# Designing a minibinder against a DUF177 domain-containing protein

The target is a DUF177 domain-containing protein from Campylobacterota.

Target sequence: MNISFNRIGKLIQDFEIDSGDASMKGTLELSRRDSVMMNAHLSGKLELPCDVCAEPFDIMLDEDVRILLYNGIYNGSDSEYDIVEVEDSMINMDELMHSEIELIKSDYHRCETCKTKEERN

Starting binder: NPELNMLKFLLKRILKKVDSVEELEFRAGKLLDMFKEQTDDPEVRRFADRVRAVAREILENPGISFEYKKDRLEALIDQ

Here is the predicted structure of the unmutated complex.
Amino acid sequence: MNISFNRIGKLIQDFEIDSGDASMKGTLELSRRDSVMMNAHLSGKLELPCDVCAEPFDIMLDEDVRILLYNGIYNGSDSEYDIVEVEDSMINMDELMHSEIELIKSDYHRCETCKTKEERN
Amino acid sequence: NPELNMLKFLLKRILKKVDSVEELEFRAGKLLDMFKEQTDDPEVRRFADRVRAVAREILENPGISFEYKKDRLEALIDQ
């Protein structure tokens, strides 16, 4: 799903996208000149390997996501928001959702079995 | 290079979220390994190898603060 910056500059844009058993729903709203604020909620399930035993298991997703989308090259620093530079005035929502999922996968995840057997010192 | 740009973006987000060297090493290392598994792109692989090698030197230095280590790592990612 691709959304044009021109559309956002006139109206708040609602969106919903799905990937597997997860979904991301939210709004795109003009924030400043050449920038759009995404306010979204990521929900559902994600299958990933346990970091202890490598067996696949599900985690539940329930997270708020806030990203400032900038149309062009962003030269600022120390932003209170995560910044995504957008090219061609087009926002690729599927790539944004993918990046959020990859970020979650990078965290430490243990299945219930391994949580119960945590006494492995 | 879209894969490389995503990796750099995610590494910077990890730097903002982590509170310790241990947490940073785990999450950043895991992310680098995830991207090397997902693609055969030599540019991504070279970047990941360079970041891992230089980051180890920065993180092992006891003479600099955690916040300064994060600043050095952000500069490394932007190279």

All structures and binding effects here are predictions from modelled interfaces, not measurements.

## Lys30Ala

Q: What does Lys30Ala do in the binder's second helix?

A: The modelled interaction gets much weaker. Lys30 forms a salt bridge with target Asp51 and hydrogen bonds to the backbone of target Lys105 and Asp107. Alanine keeps only the contact with target Ser106, suggesting that this site needs a long, positively charged side chain.

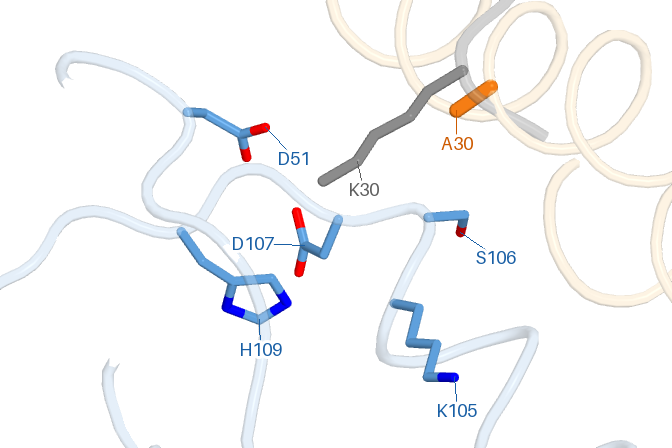
Lys30Ala near target Asp51, Lys105, Ser106 and Asp107, with the old side chain gray, the new one orange and target residues blue. Each close-up shows one of several predicted models, with close polar atoms joined by dashes; the description keeps to bonds found in a majority of the models.

## Lys30Tyr and Leu31Tyr

Q: How does a candidate with Lys30Tyr and Leu31Tyr fare?

A: The pair is predicted to destabilize the complex severely. The candidate cannot be placed reliably on the target, so its contacts are unknown. Losing the lysine's charge and crowding target Ser106, which both original residues touch, are plausible causes.

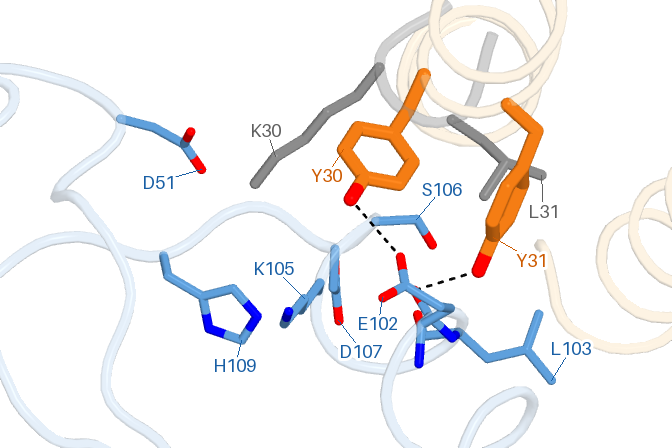
Lys30Tyr and Leu31Tyr near target Asp51, Glu102 and Ser106.

## Arg27Thr and Met34Glu

Q: What follows from Arg27Thr with Met34Glu, both in the second helix?

A: Together they are expected to reduce affinity sharply. Arg27 forms a salt bridge with target Asp107 and hydrogen bonds to target Ser106 and the Leu103 backbone; threonine merely rests against Ser106. Met34 lies across target Glu102, Lys105 and Ser106, whereas glutamate puts a negative charge beside Glu102. Binder Gln38 also loses its hydrogen bond to that residue. Either mutation could be responsible.

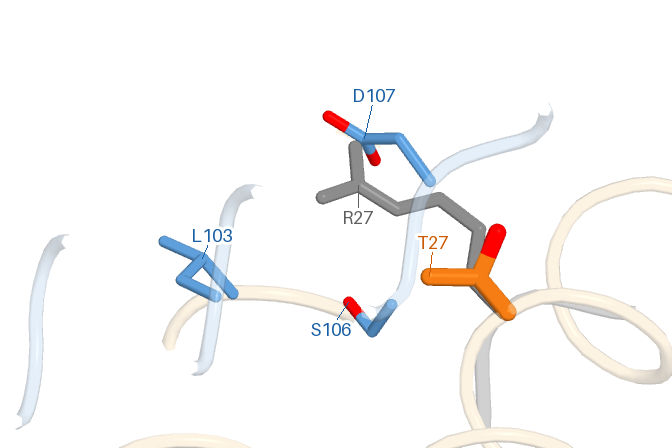
Arg27Thr near target Leu103, Ser106 and Asp107.

## Arg13Thr and Arg27Leu

Q: What happens with Arg13Thr in the first helix and Arg27Leu in the second?

A: The combination is predicted to be very damaging, and no trustworthy binding arrangement emerges. In the running best, Arg13 pairs with target Asp82 and Glu100, and Arg27 with target Asp107. Neutral replacements cannot form these salt bridges, which probably matters on so acidic a surface.

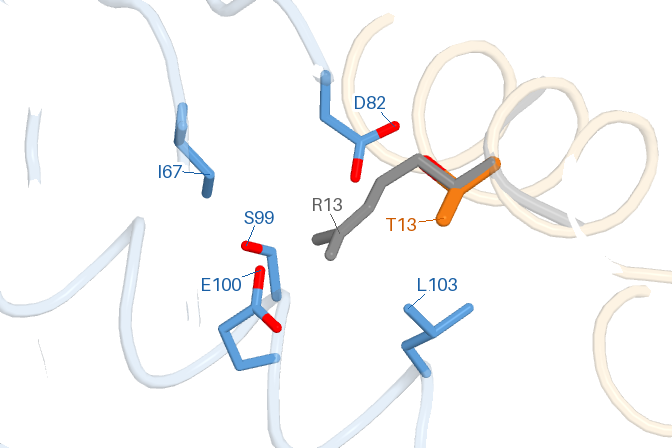
Arg13Thr, laid onto the earlier design's pose, near target Asp82, Glu100 and Leu103.

## Lys17Arg

Q: Does Lys17Arg, in the first helix, make a difference?

A: The modelled interaction gets stronger, and this candidate becomes the running best. Lys17 only touches target Leu103. Arginine keeps that contact and adds a salt bridge to target Asp82, probably because its broad charged tip reaches farther. Binder Phe9 also gains contact with Asp82.

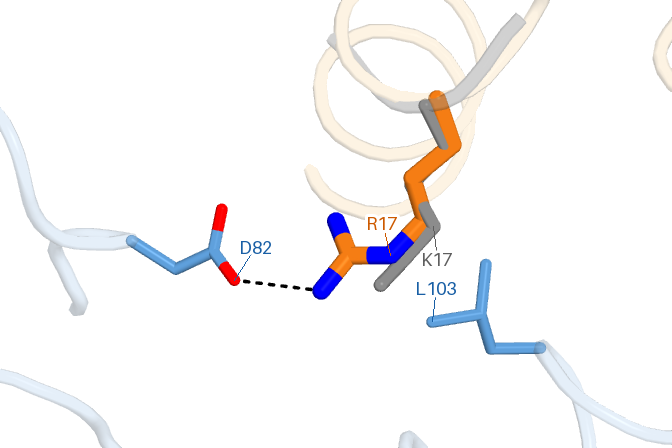
Lys17Arg near target Asp82 and Leu103.

## Leu10Met and Leu31Asn

Q: With Arg17 carried forward, what do Leu10Met and Leu31Asn bring?

A: A large drop in affinity is expected. Met10 keeps the leucine's contacts with target Ser99 and Leu103 and adds Glu102, but the shorter, polar Asn31 only grazes target Ser106. Binder Met6 and Met34 lose contact with target His98 and Glu102, respectively. Looser packing may be the cause, though neither mutation is tested alone.

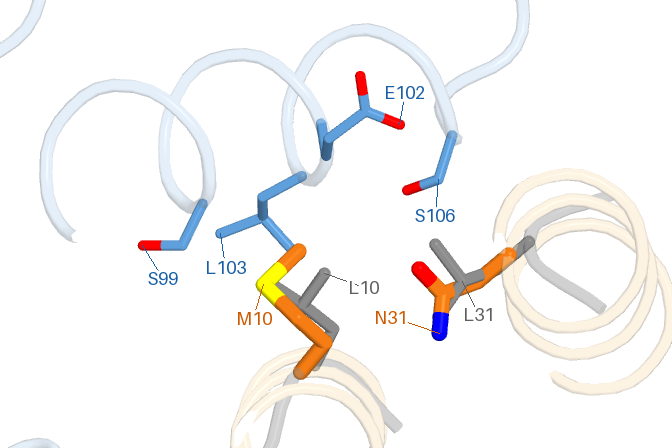
Leu10Met and Leu31Asn near target Ser99, Glu102, Leu103 and Ser106.

## Gly29Met

Q: What is the effect of Gly29Met in the second helix?

A: It is predicted to be tolerated, with no clear gain, so the running best stands. Neither glycine nor methionine engages the target steadily, so the extra bulk apparently has nothing to grip.

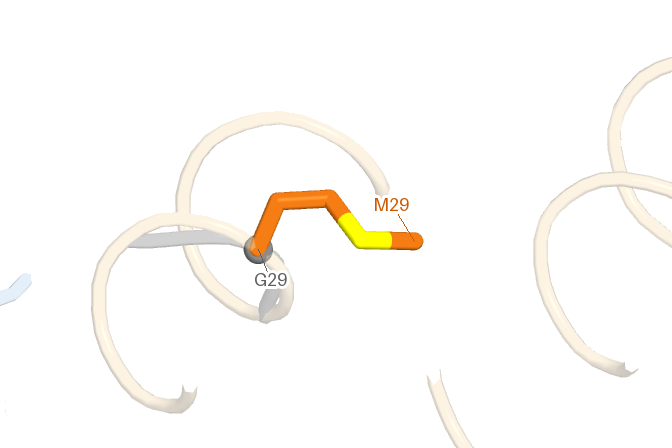
Gly29Met, with no target residue close enough to draw.

## Glu25Asp and Phe26His

Q: How do the neighboring mutations Glu25Asp and Phe26His perform?

A: They are predicted to destabilize the complex. Position 25 has no lasting target contact either way. Phe26 lies against target Asp51 and Tyr108, while the smaller, more polar histidine just brushes Tyr108. That lost packing is the likelier cause, although aspartate also suits a helix less well than glutamate.

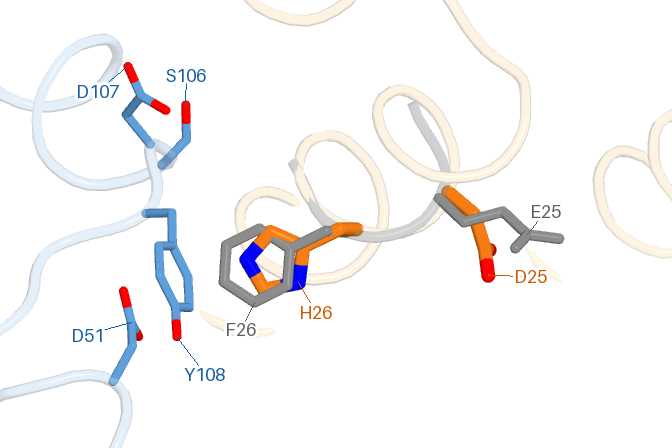
Phe26His and Glu25Asp near target Asp51 and Tyr108.

## Glu74Arg

Q: What comes of the charge reversal Glu74Arg in the fourth helix?

A: The modelled interaction is essentially unchanged, and the mutation is not kept. Neither side chain settles against the target. Binder Phe9 gains contact with target Ile83, and binder Lys16 a hydrogen bond to the target's Ser79 backbone, without evident benefit.

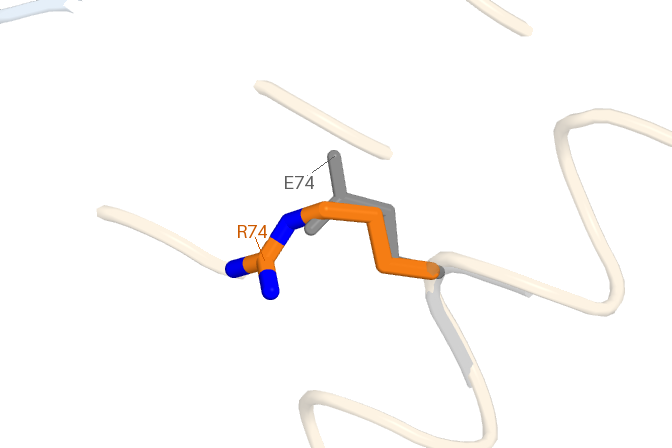
Glu74Arg, with no target residue close enough to draw.

## Lys12Arg

Q: Does Lys12Arg, in the first helix, change anything?

A: Expected affinity stays about the same, so Lys12 remains. Neither residue finds a steady partner on the target in this candidate or the running best. Arginine seems to offer little unless an acidic group is within reach.

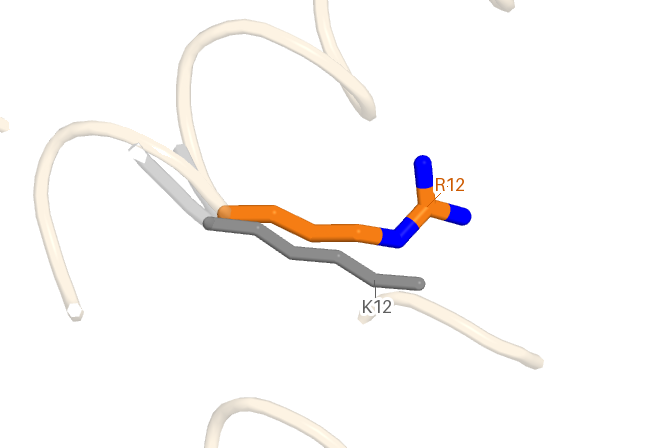
Lys12Arg, with no target residue close enough to draw.

## Phe35Leu

Q: How does the binder respond to Phe35Leu in the second helix?

A: The mutation is predicted to be tolerated, but is not adopted. Phe35 only skims target Glu102, and leucine has no persistent contact. Binder Phe26, Leu31 and Met34 also shed some packing, with no apparent net cost.

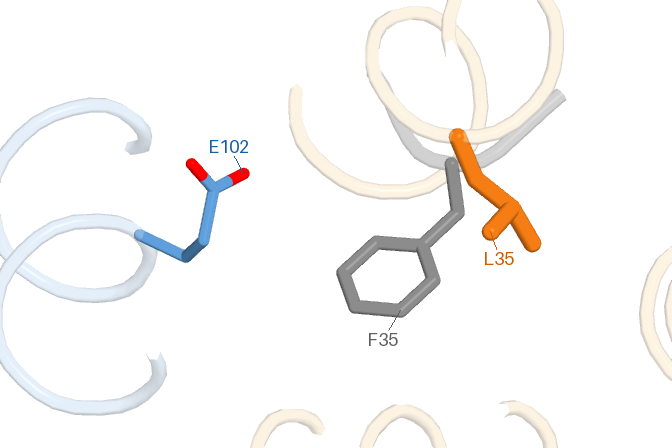
Phe35Leu near target Glu102.

## Leu31Gln

Q: What does Leu31Gln do on its own?

A: It is expected to reduce affinity. Glutamine trades the leucine's packing against target Ser106 for a hydrogen bond to target Glu102, while binder Met34 loses contact with Glu102. As the asparagine candidate also suggests, a nonpolar side chain may fit better here: a new hydrogen bond need not repay lost packing.

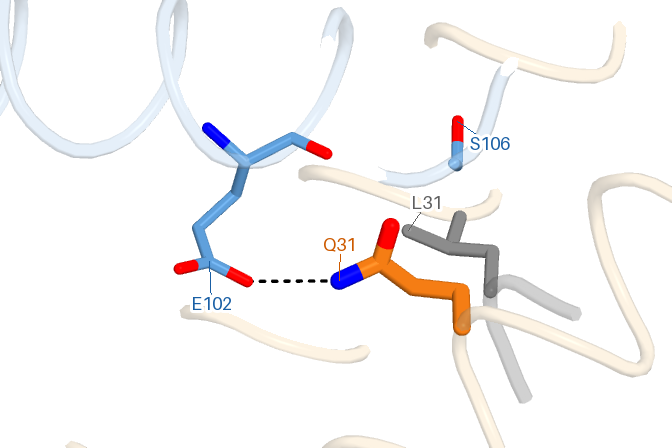
Leu31Gln near target Glu102 and Ser106.

## Phe26Lys

Q: What is the result of Phe26Lys?

A: The modelled interaction gets weaker. Lysine still touches target Tyr108, but loses the contact with target Asp51 and forms no salt bridge to it. Taken with the histidine candidate, this suggests that a broad, nonpolar ring suits the spot.

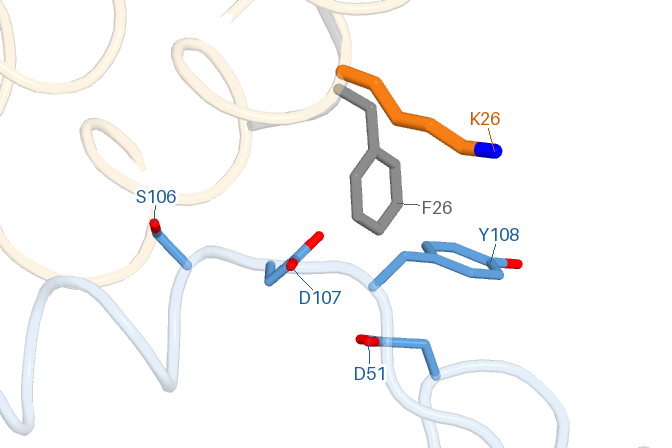
Phe26Lys near target Asp51 and Tyr108.

## Arg17Phe

Q: How does Arg17Phe compare with the running best?

A: This mutation is predicted to be damaging. Phenylalanine keeps the contact with target Leu103, and binder Ile14 joins it there, but the salt bridge to target Asp82 disappears. Lysine also lacks that bridge, which supports it as the source of arginine's advantage.

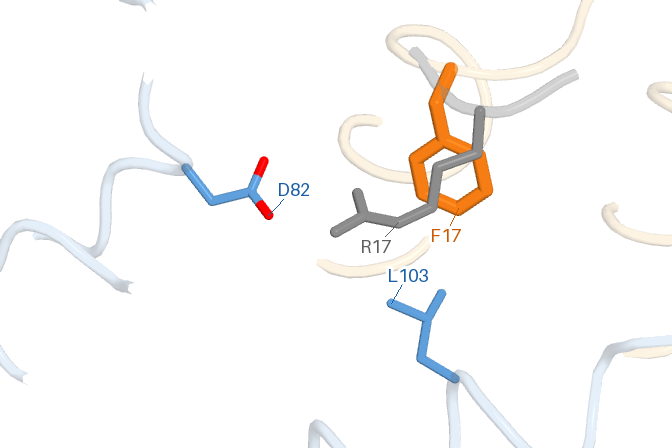
Arg17Phe near target Asp82 and Leu103.

## Phe9Asn and Leu76Ala

Q: What happens with Phe9Asn in the first helix and Leu76Ala in the fourth?

A: The pair is expected to enhance affinity, and both mutations enter the running best. Phe9 touches target Asp82 and Val84; asparagine keeps Val84 and hydrogen bonds to the backbone of target Glu85. Binder Asn5 now bonds to that backbone too and touches target Glu87, while binder Lys12 forms a salt bridge with Glu85. Position 76 has no steady target contact before or after. The new polar network plausibly explains the gain, but neither mutation is isolated.

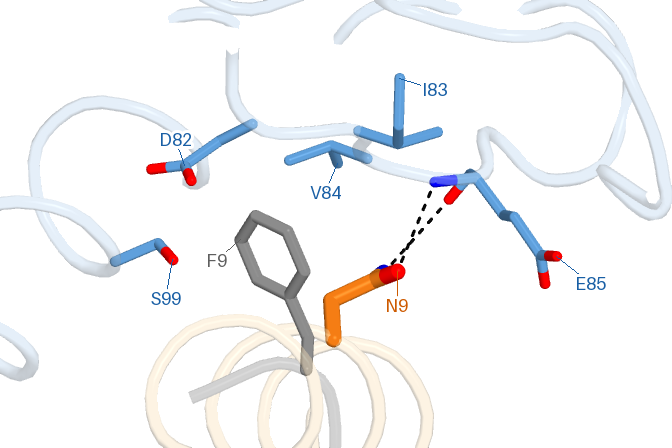
Phe9Asn near target Asp82, Val84 and Glu85.

## Arg13Lys and Lys16Ala

Q: How does the updated running best respond to Arg13Lys and Lys16Ala?

A: Predicted binding weakens. Lys13 preserves the salt bridges to target Asp82 and Glu100 but touches target Leu103 instead of Ile67. Ala16 loses the lysine's hydrogen bond to the target's Tyr81 backbone. Binder Asn5 lets go of target Glu85 and Glu87, and binder Asn9 of Val84, so keeping the charge at position 13 is apparently not enough for this pair.

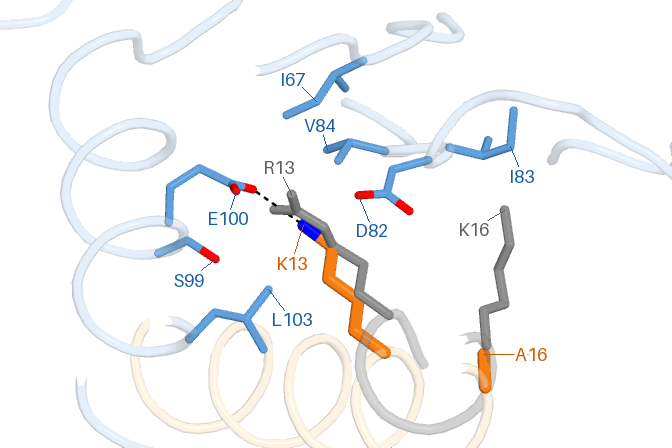
Arg13Lys and Lys16Ala near target Ile67, Asp82, Glu100 and Leu103.

## Lys30Arg

Q: What does Lys30Arg do in the second helix?

A: It is predicted to be tolerated without improvement, and Lys30 stays. Arginine retains the salt bridge to target Asp51, the Ser106 contact and the bond to the Asp107 backbone, losing the bond to the Lys105 backbone. Either long, positive side chain seems to serve.

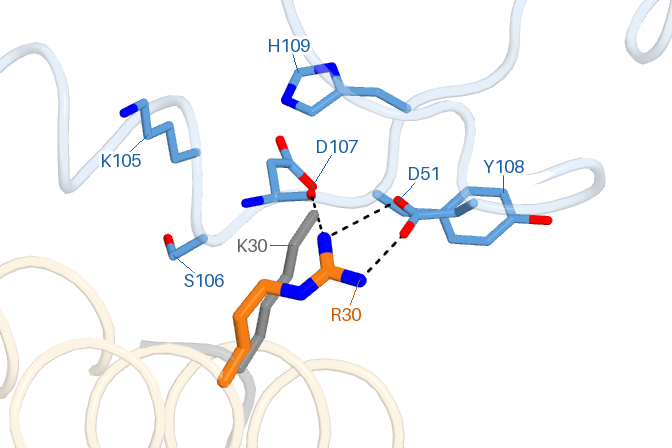
Lys30Arg near target Asp51, Lys105, Ser106 and Asp107.

## Arg13Pro and Arg27His

Q: What follows from Arg13Pro with Arg27His?

A: The modelled interaction gets far weaker. Pro13 touches target Asp82 but forms no salt bridges, and proline may distort the helix. His27 still touches target Asp107 and bonds to the Ser106 backbone, but loses the hydrogen bond to the Leu103 backbone. Binder Asn5 also disengages. The two mutations' shares cannot be separated.

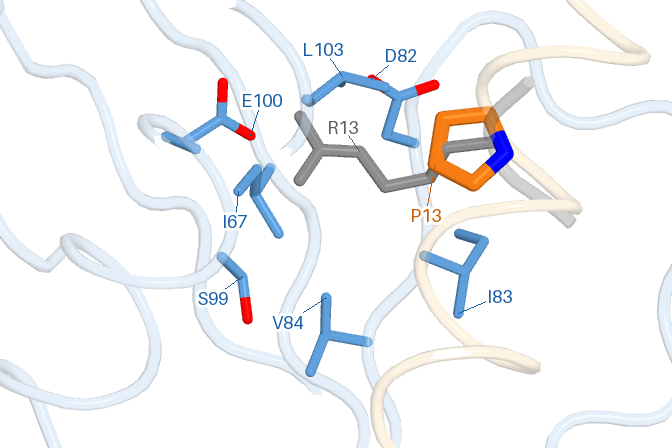
Arg13Pro near target Ile67, Asp82 and Glu100.

## What the predictions favor

The best design overall carries Lys17Arg, Phe9Asn and Leu76Ala. Its interface is modelled with confidence, and it is predicted to bind far more strongly than the starting binder.

Final binder: NPELNMLKNLLKRILKRVDSVEELEFRAGKLLDMFKEQTDDPEVRRFADRVRAVAREILENPGISFEYKKDRLEAAIDQ

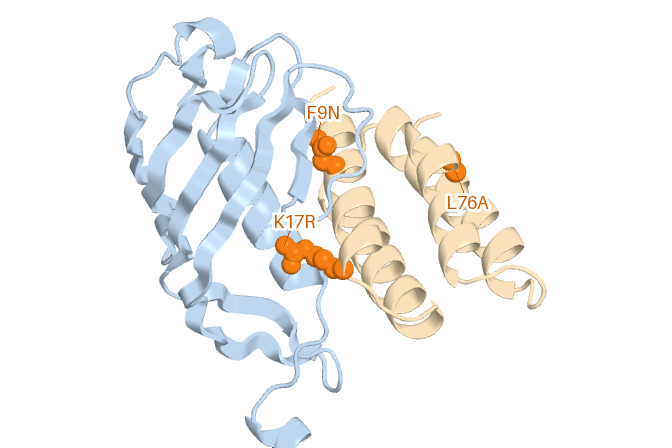
The final complex, with the target pale blue, the binder pale orange and side chains that differ from the start as orange spheres.

The predictions favor long, positive side chains aimed at the target's acidic groups: arginine at binder position 17 for Asp82, and lysine or arginine at 30 for Asp51. Binder Arg13, facing target Asp82 and Glu100, and Arg27, beside target Ser106 and Asp107, also look worth keeping, though both are changed only alongside other mutations.

Nonpolar packing appears to support these charges, with binder Phe26 against target Tyr108, Leu31 against Ser106, Leu10 against Ser99 and Leu103, and Met34 against Glu102 and Lys105. Along the target strand ending at Glu85, the favored design uses polar partners: binder Asn5, Asn9 and Lys12.

The models argue against stripping the interface's positive charges, putting polar residues at binder positions 26 or 31, and probably placing an acid beside target Glu102 or a proline within the first helix. The mutations tried at binder positions 29, 35 and 74 make little predicted difference.